Scientist: The target is immunity protein 53 of a polymorphic toxin system, from Actinomycetes.

Target sequence: MDHADSQPLRLIGYWAGSTAPDWPDPKNFVDATWDRLERETIADYLRCGFIHRAFGGLSTCRFCGRENGALELSDGVWLWPDGLAHYVDDHDVRLPAEFVDHALEYLEKLGDADRDVAWWRAQTSPASGKPR

Starting binder: REASGLSNREKAELVQEKLEELIRTGEFEEKGKIDREELAGLLTDEELRFLDAAVRVTEYEAKSDPERAAQVVLVLARQIFIDGNFEFDADKFQ

Backbone model:
Amino acid sequence: MDHADSQPLRLIGYWAGSTAPDWPDPKNFVDATWDRLERETIADYLRCGFIHRAFGGLSTCRFCGRENGALELSDGVWLWPDGLAHYVDDHDVRLPAEFVDHALEYLEKLGDADRDVAWWRAQTSPASGKPR
Amino acid sequence: REASGLSNREKAELVQEKLEELIRTGEFEEKGKIDREELAGLLTDEELRFLDAAVRVTEYEAKSDPERAAQVVLVLARQIFIDGNFEFDADKFQ
């Protein structure tokens, strides 16, 4: 039986450059007609990823040349460069529907989730107040 | 040149403390060479190259968000000394 704990992270937002010429070209993802609220929501989602890895050097934006981060961020399913939010916000990049739908569904699921107060209350002993 | 007596965990803590001090003081420029000279007796040449890279990344992060920079310092120190997976070239992976 396979171990589910070794599932790969799915990459998004890794762009063609001198060391990776075969990666996608971000110019092909430009779509100024993408809904502004979704664009802003996705850019904010990207900024809130937890730090998966840091590099000892900075990426550069393929459009404007600015220094554009040294981190990889993740939500546990997807992995993306720290600077991807800049592409979405400032260069009208629209991400593939599979990622966008995932992020929006996850945010909705979190917003609808009940709070398990009883679990947290149970993490200390009633007699001592100390952790169990 | 003197050999360090520090474990990898101790090296990670030392580097973390030094980078956090740079965040607090904002002194990422030439004055940091004195601190680096202190570290030269404790770290290998390779570890010093990694530290130089980590200083630059830390400076970049600290310009906009010092609290995030502190999180990045923790990650960098762990990658260099504990996990052994530090990588220079962000563009190779981004």

All structures and binding outcomes here are computed rather than measured.

Would Y60I, E61A, Q79I and F88L together count as affinity maturation?

Colleague: No, predicted affinity falls sharply. In the starting binder, Tyr60 lies against target Leu58 and hydrogen-bonds to the backbone of Glu67 and Gly69, while Glu61 touches Leu71. Binder Gln79 and Phe88 bond to the backbone of target Ala54 and Gly57. The variant has no reliable placement, so the loss can't be traced to one substitution.

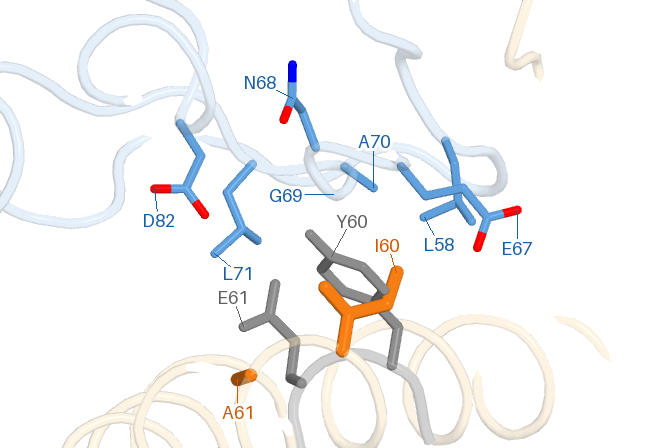
Y60I and E61A near target Leu58, Glu67 and Leu71, with old side chains gray, new ones orange and target residues blue. Dashes in these pictures mark polar contacts in a single prediction; only those that persist from model to model count as bonds in the text.

Scientist: What does R56M do to the interaction?

Colleague: It tightens it in the prediction, giving a new working design. This helix 3 position trades a salt bridge with target Glu67 for contact with Gly57 and Leu58. Covering that nonpolar patch with methionine is probably worth more than an ion pair competing with water.

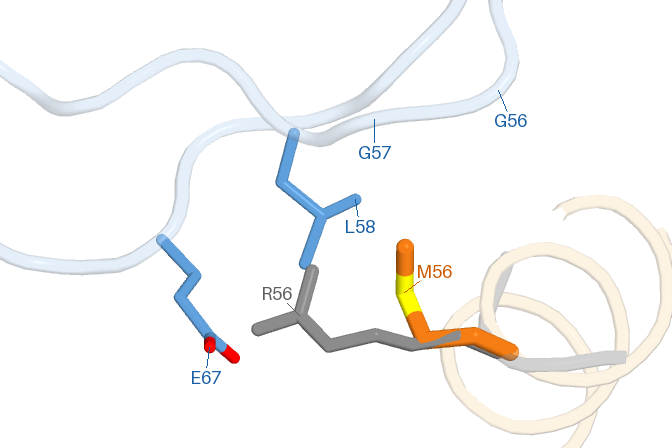
R56M beside target Gly57, Leu58 and Glu67.

Scientist: Suppose A53L, Q71M, L76F and F93M were present. Would the binder be poorer?

Colleague: Yes, it is expected to be much poorer. Binder Leu53 still meets target Gly56, while Met71 settles against Ile51, Phe76 adds Phe55 and Met93 adds Ala70. But binder Asn85 and Phe88 lose their backbone hydrogen bonds to target Arg53 and Gly57. The extra bulk may push that binder loop out of position.

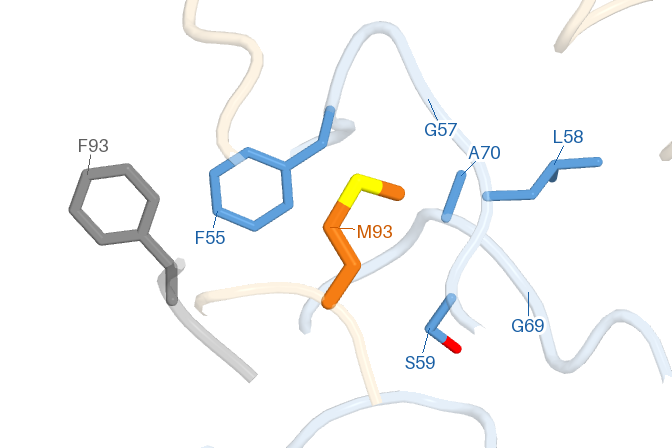
F93M near target Phe55 and Ala70, with the old binder overlaid on the new pose.

Scientist: Is binding preserved, improved or reduced after E61V, R68N, A90E and D91W?

Colleague: Reduced, by prediction. Val61 removes a negative charge near target Asp82, and Asn68 meets Ile51. In the binder's tail, however, Glu90 largely gives up alanine's fit against target Phe55, Leu58 and Ser59. Trp91 rests on Thr19, without aspartate's bonds to Ser59 and Arg62. The tail's losses may outweigh the gains.

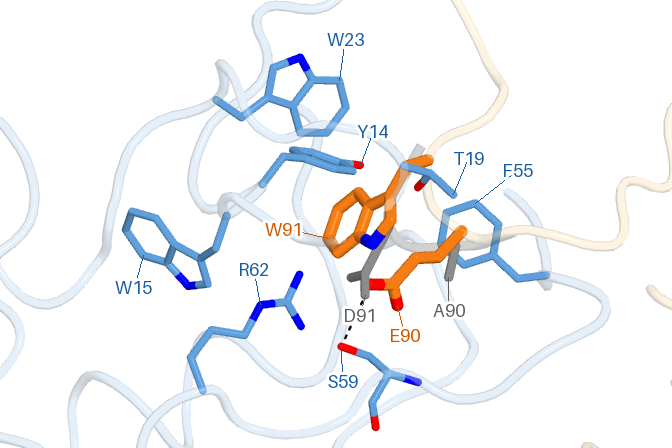
D91W and A90E near target Thr19, Phe55, Ser59 and Arg62, with the old binder overlaid.

Scientist: Does V72I mature affinity?

Colleague: No, it erodes predicted affinity. Both side chains touch target Leu71 from helix 4, and binder Arg68 even gains a salt bridge to target Asp82. The contacts don't explain the decline, though space for the extra carbon may be limited.

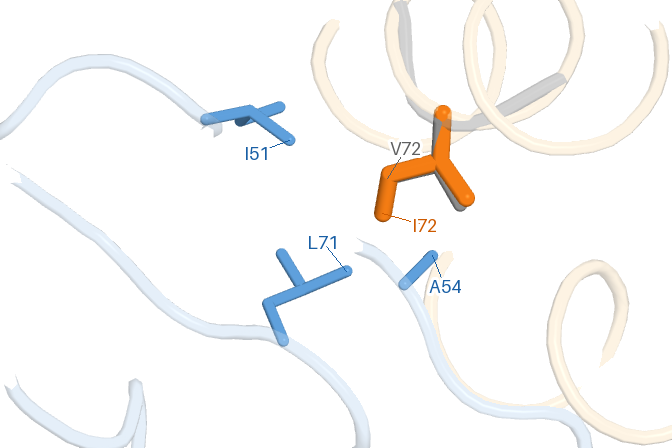
V72I beside target Ile51, Ala54 and Leu71.

Scientist: What happens to the interaction with V57F, V72S, A90S and F93Q?

Colleague: It loosens greatly in the model, leaving no dependable arrangement. Binder Val57 sat against target Gly56 and Ala70, where a ring may not fit. The other substitutions put polar groups where nonpolar ones met target Leu71 and Phe55. Any of these could contribute.

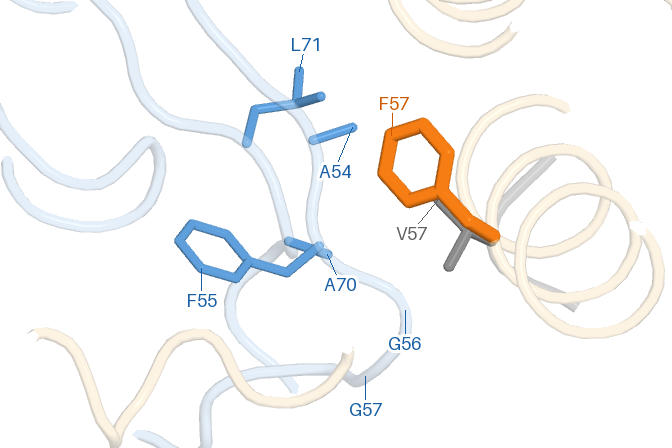
V57F near target Gly56 and Ala70.

Scientist: Would F88H with D89N make a poorer binder?

Colleague: Yes, a poorer one is predicted. His88 keeps the backbone bond to target Gly57, and position 89 only grazes the target either way, so the contacts offer little explanation.

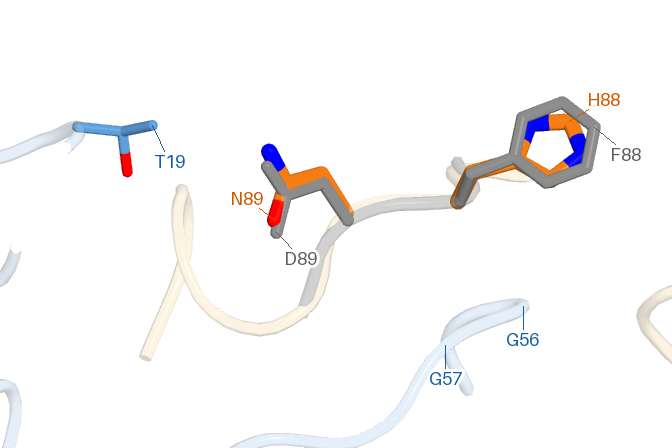
F88H and D89N near target Thr19, Gly56 and Gly57.

Scientist: How does binding fare after E61Y and K92L?

Colleague: Predicted binding improves, and both join the working design. Binder Glu61 sat close to target Asp82, a like charge. Tyrosine instead hydrogen-bonds to Asp82 and the Ala70 backbone while leaning on Leu71. Leu92 loses lysine's backbone bond to target Thr19. That makes Tyr61 the likelier source of the gain, although it isn't tested alone.

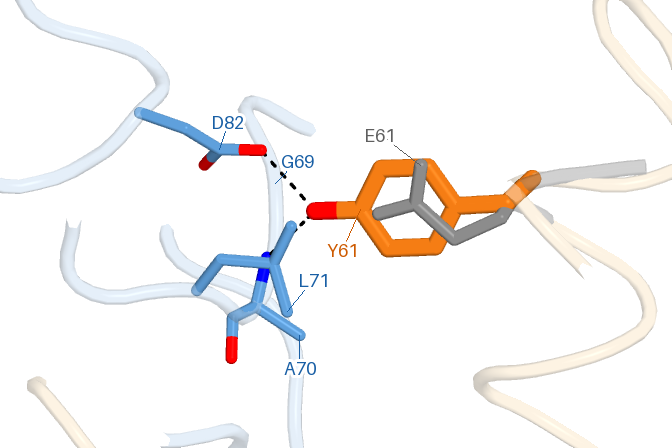
E61Y beside target Ala70, Leu71 and Asp82.

Scientist: Would D91L with L92A be affinity-maturing?

Colleague: No, computed affinity stays flat. Leu91 exchanges the hydrogen bond to target Ser59 and the salt bridge to Arg62 for contact with Thr19, and Ala92 just brushes Tyr14. Those polar links from the tail seem dispensable.

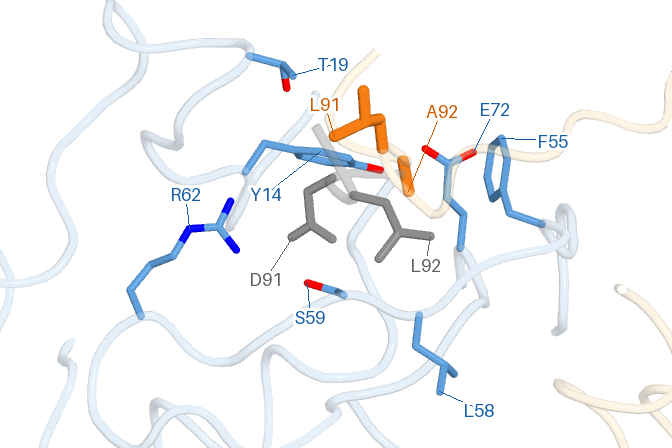
D91L and L92A near target Tyr14, Thr19, Ser59 and Arg62.

Scientist: Tell me what Y60F does to the interaction.

Colleague: Nothing notable; the modelled interaction holds. Without the hydroxyl, the bonds to the backbone of target Glu67 and Gly69 disappear, but the ring still covers them and Leu58, and adds Asn68. The ring apparently matters more than the hydroxyl.

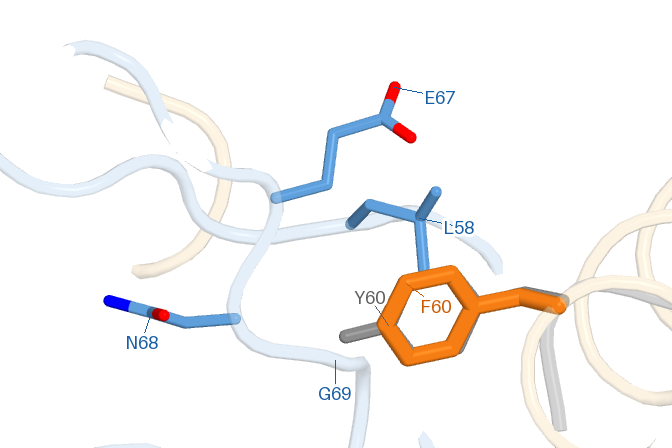
Y60F against target Leu58, Glu67, Asn68 and Gly69.

Scientist: With R68Q and F88L, would the binder be worse?

Colleague: No, it is predicted to be about as good. Binder Arg68 was only skimming the target, and glutamine makes no lasting contact. Leu88 loses the backbone bonds to target Gly56 and Gly57, while binder Leu92 picks up Phe55 and Pro81, perhaps compensating.

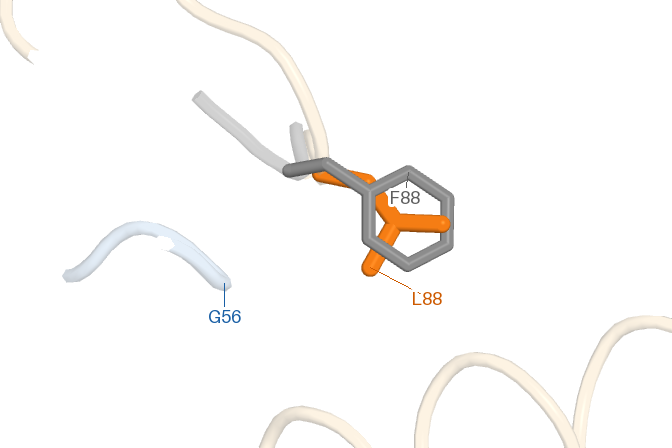
F88L near target Gly56.

Scientist: Does F93Y preserve, improve or reduce binding?

Colleague: It preserves predicted binding. Binder Phe93 has no persistent contact in the working design, and tyrosine reaches target Phe55. One more contact from this possibly mobile tail seems to add little.

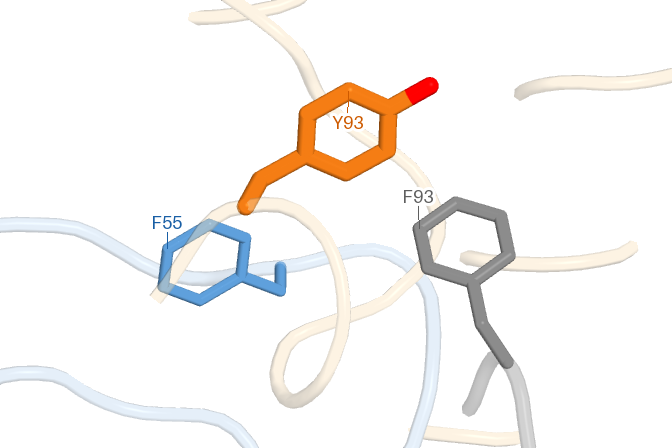
F93Y near target Phe55, with the old binder overlaid.

Scientist: Would you count F86Q with E87F as maturing affinity?

Colleague: No, computed affinity drops. Gln86 loses the ring's contact with target Gly56. Phe87 touches target Arg53 and Phe55, but lacks glutamate's salt bridge to Arg53 and its backbone bond to Gly56. Binder Phe88 also loses its bond to Gly57. Side chains can affect backbone pairing by changing a loop's shape, which may be happening here.

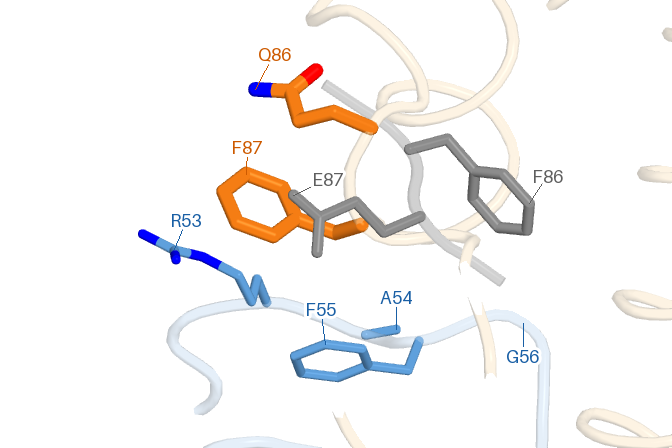
E87F and F86Q near target Arg53, Phe55 and Gly56.

Scientist: What does Q94G do to the interaction?

Colleague: The predicted interaction holds. The binder's terminal glutamine scarcely reached target Arg62. Glycine bonds through its backbone to target Ser59 and Tyr87, while binder Asp91 lets go of Ser59. The tail seems able to swap contacts at little cost.

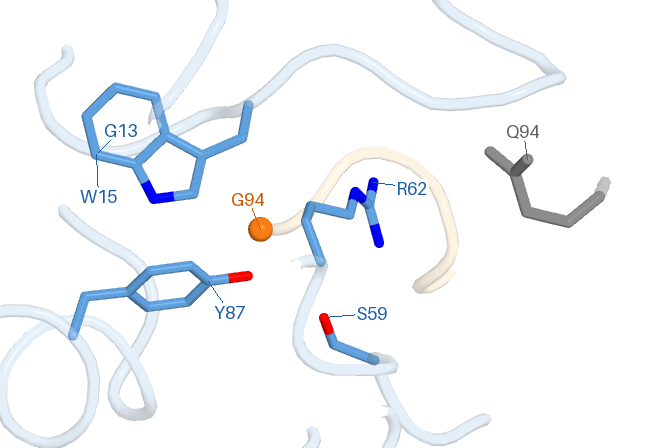
Q94G near target Ser59, Arg62 and Tyr87, with the old binder overlaid.

Scientist: Suppose we had Y60R, V75L, F86M and L92F. Is that a poorer binder?

Colleague: Yes, far poorer by prediction, with no trustworthy binding mode. It removes the rings that met target Leu58 and Gly56, and enlarges binder Val75, which sat against Ile51 and Arg53. Position 92 had no stable contact to lose, so I suspect the other substitutions.

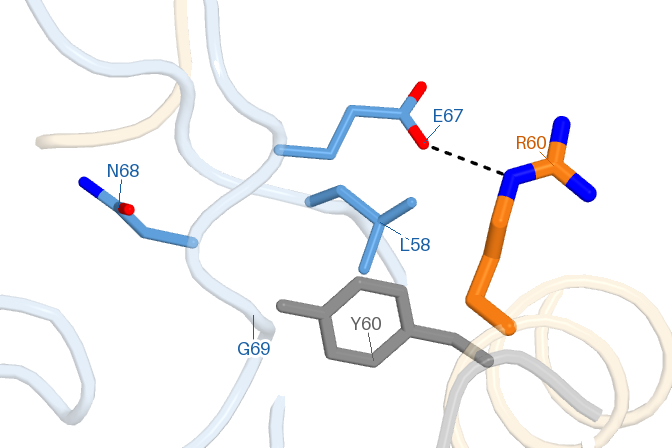
Y60R near target Leu58, Glu67 and Gly69.

Scientist: Is binding kept, improved or reduced with M56H, Y60W, V75I and F86Y?

Colleague: Greatly reduced, in the model. His56 still touches target Leu58, and Trp60 covers tyrosine's patch without its hydrogen bonds. Ile75 loses target Arg53, Tyr86 loses Gly56, and binder Glu87's salt bridge to Arg53 breaks. Since Y60F tolerated losing those hydrogen bonds, added bulk or the other losses are likelier causes.

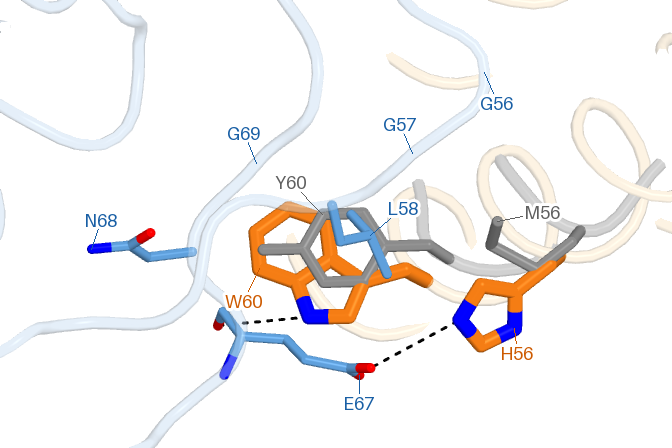
Y60W and M56H near target Leu58, Glu67 and Gly69.

Scientist: Is I34R an affinity-maturing change?

Colleague: No, expected affinity is level. Neither side chain engages the target from helix 2. Binder Asp91 loses its links to target Ser59 and Arg62, again suggesting they matter little.

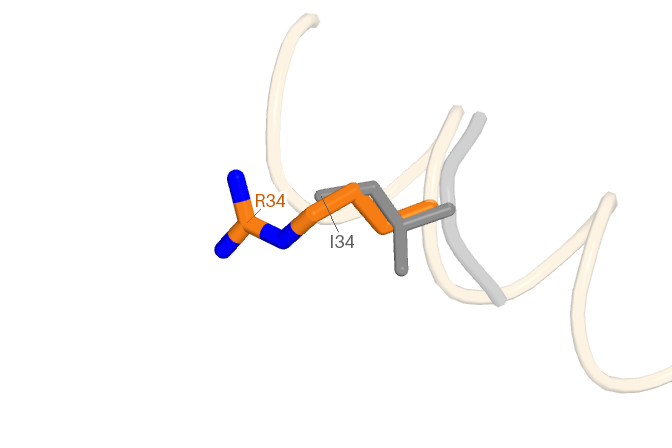
I34R, with no target residue close enough to draw.

Scientist: How do A53L, V75T, F86Y and L92V affect the interaction?

Colleague: They loosen it substantially in the prediction. Leu53 keeps target Gly56 and Val92 stays clear of the target, but Thr75 loses Arg53 and Tyr86 loses Gly56. A53L and F86Y each appeared in an earlier large decline, making them suspects, though neither is isolated.

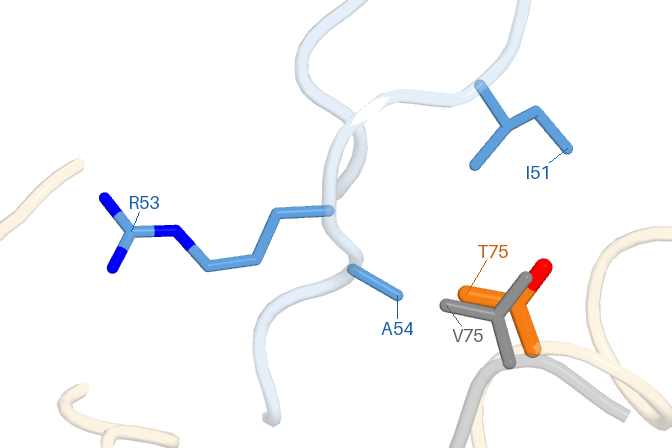
V75T beside target Ile51, Arg53 and Ala54.

Scientist: Would R24E, R68K, V72T and I80F leave a poorer binder?

Colleague: No, a better one is predicted, and all are carried forward. Lys68 rests on target Leu71, which arginine only brushed. Thr72, close to valine in size, keeps Leu71, and binder Val57 regains target Gly57. Glu24 and Phe80 make no sustained target contact, so any effect of theirs is probably indirect. The credit can't be divided.

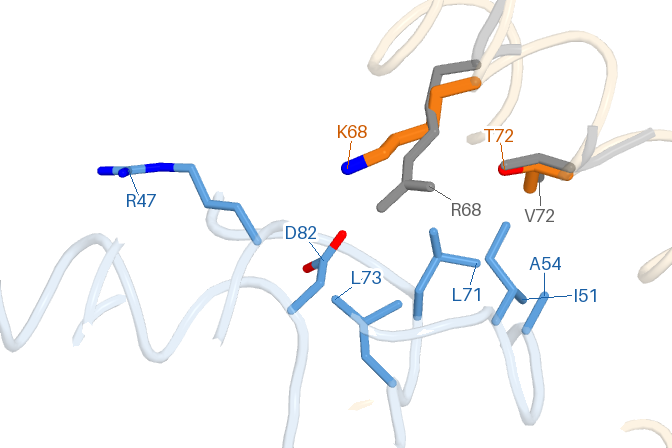
R68K and V72T near target Ile51, Leu71 and Asp82.

Scientist: Which design is best overall?

Colleague: That last variant, carrying R24E, R56M, E61Y, R68K, V72T, I80F and K92L. It has a confidently modelled interface and is predicted to bind far better than the starting binder.

Final sequence: REASGLSNREKAELVQEKLEELIETGEFEEKGKIDREELAGLLTDEELRFLDAAVMVTEYYAKSDPEKAAQTVLVLARQFFIDGNFEFDADLFQ

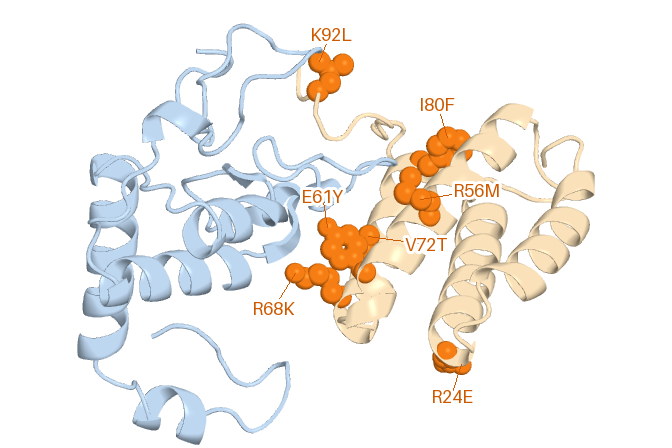
The final complex, with the target pale blue, the binder pale orange and side chains changed from the start as orange spheres.

Scientist: What does this target want from a binder?

Colleague: The predictions favor close, largely nonpolar cover of its Phe55 to Leu58 loop and the region around Leu71. On binder helix 3, that means methionine at 56, tyrosine or phenylalanine at 60, and probably tyrosine at 61, replacing a negative charge near target Asp82. Ala53 and Val57 seem best left small, though they were changed only in combinations.

On helix 4, they favor valine or threonine at 72 over isoleucine, and keep Val75, Leu76 and Gln79 along the target's Ile51 to Ala54 strand. In the following binder loop, they favor retaining Phe86, Glu87 and the backbone pairing with target Gly56. Positions 91 to 94 are more forgiving.

The changes to avoid appear to be extra bulk at the close-fitting helix positions, loss of the ring at 60, and disruption of the loop around Phe86.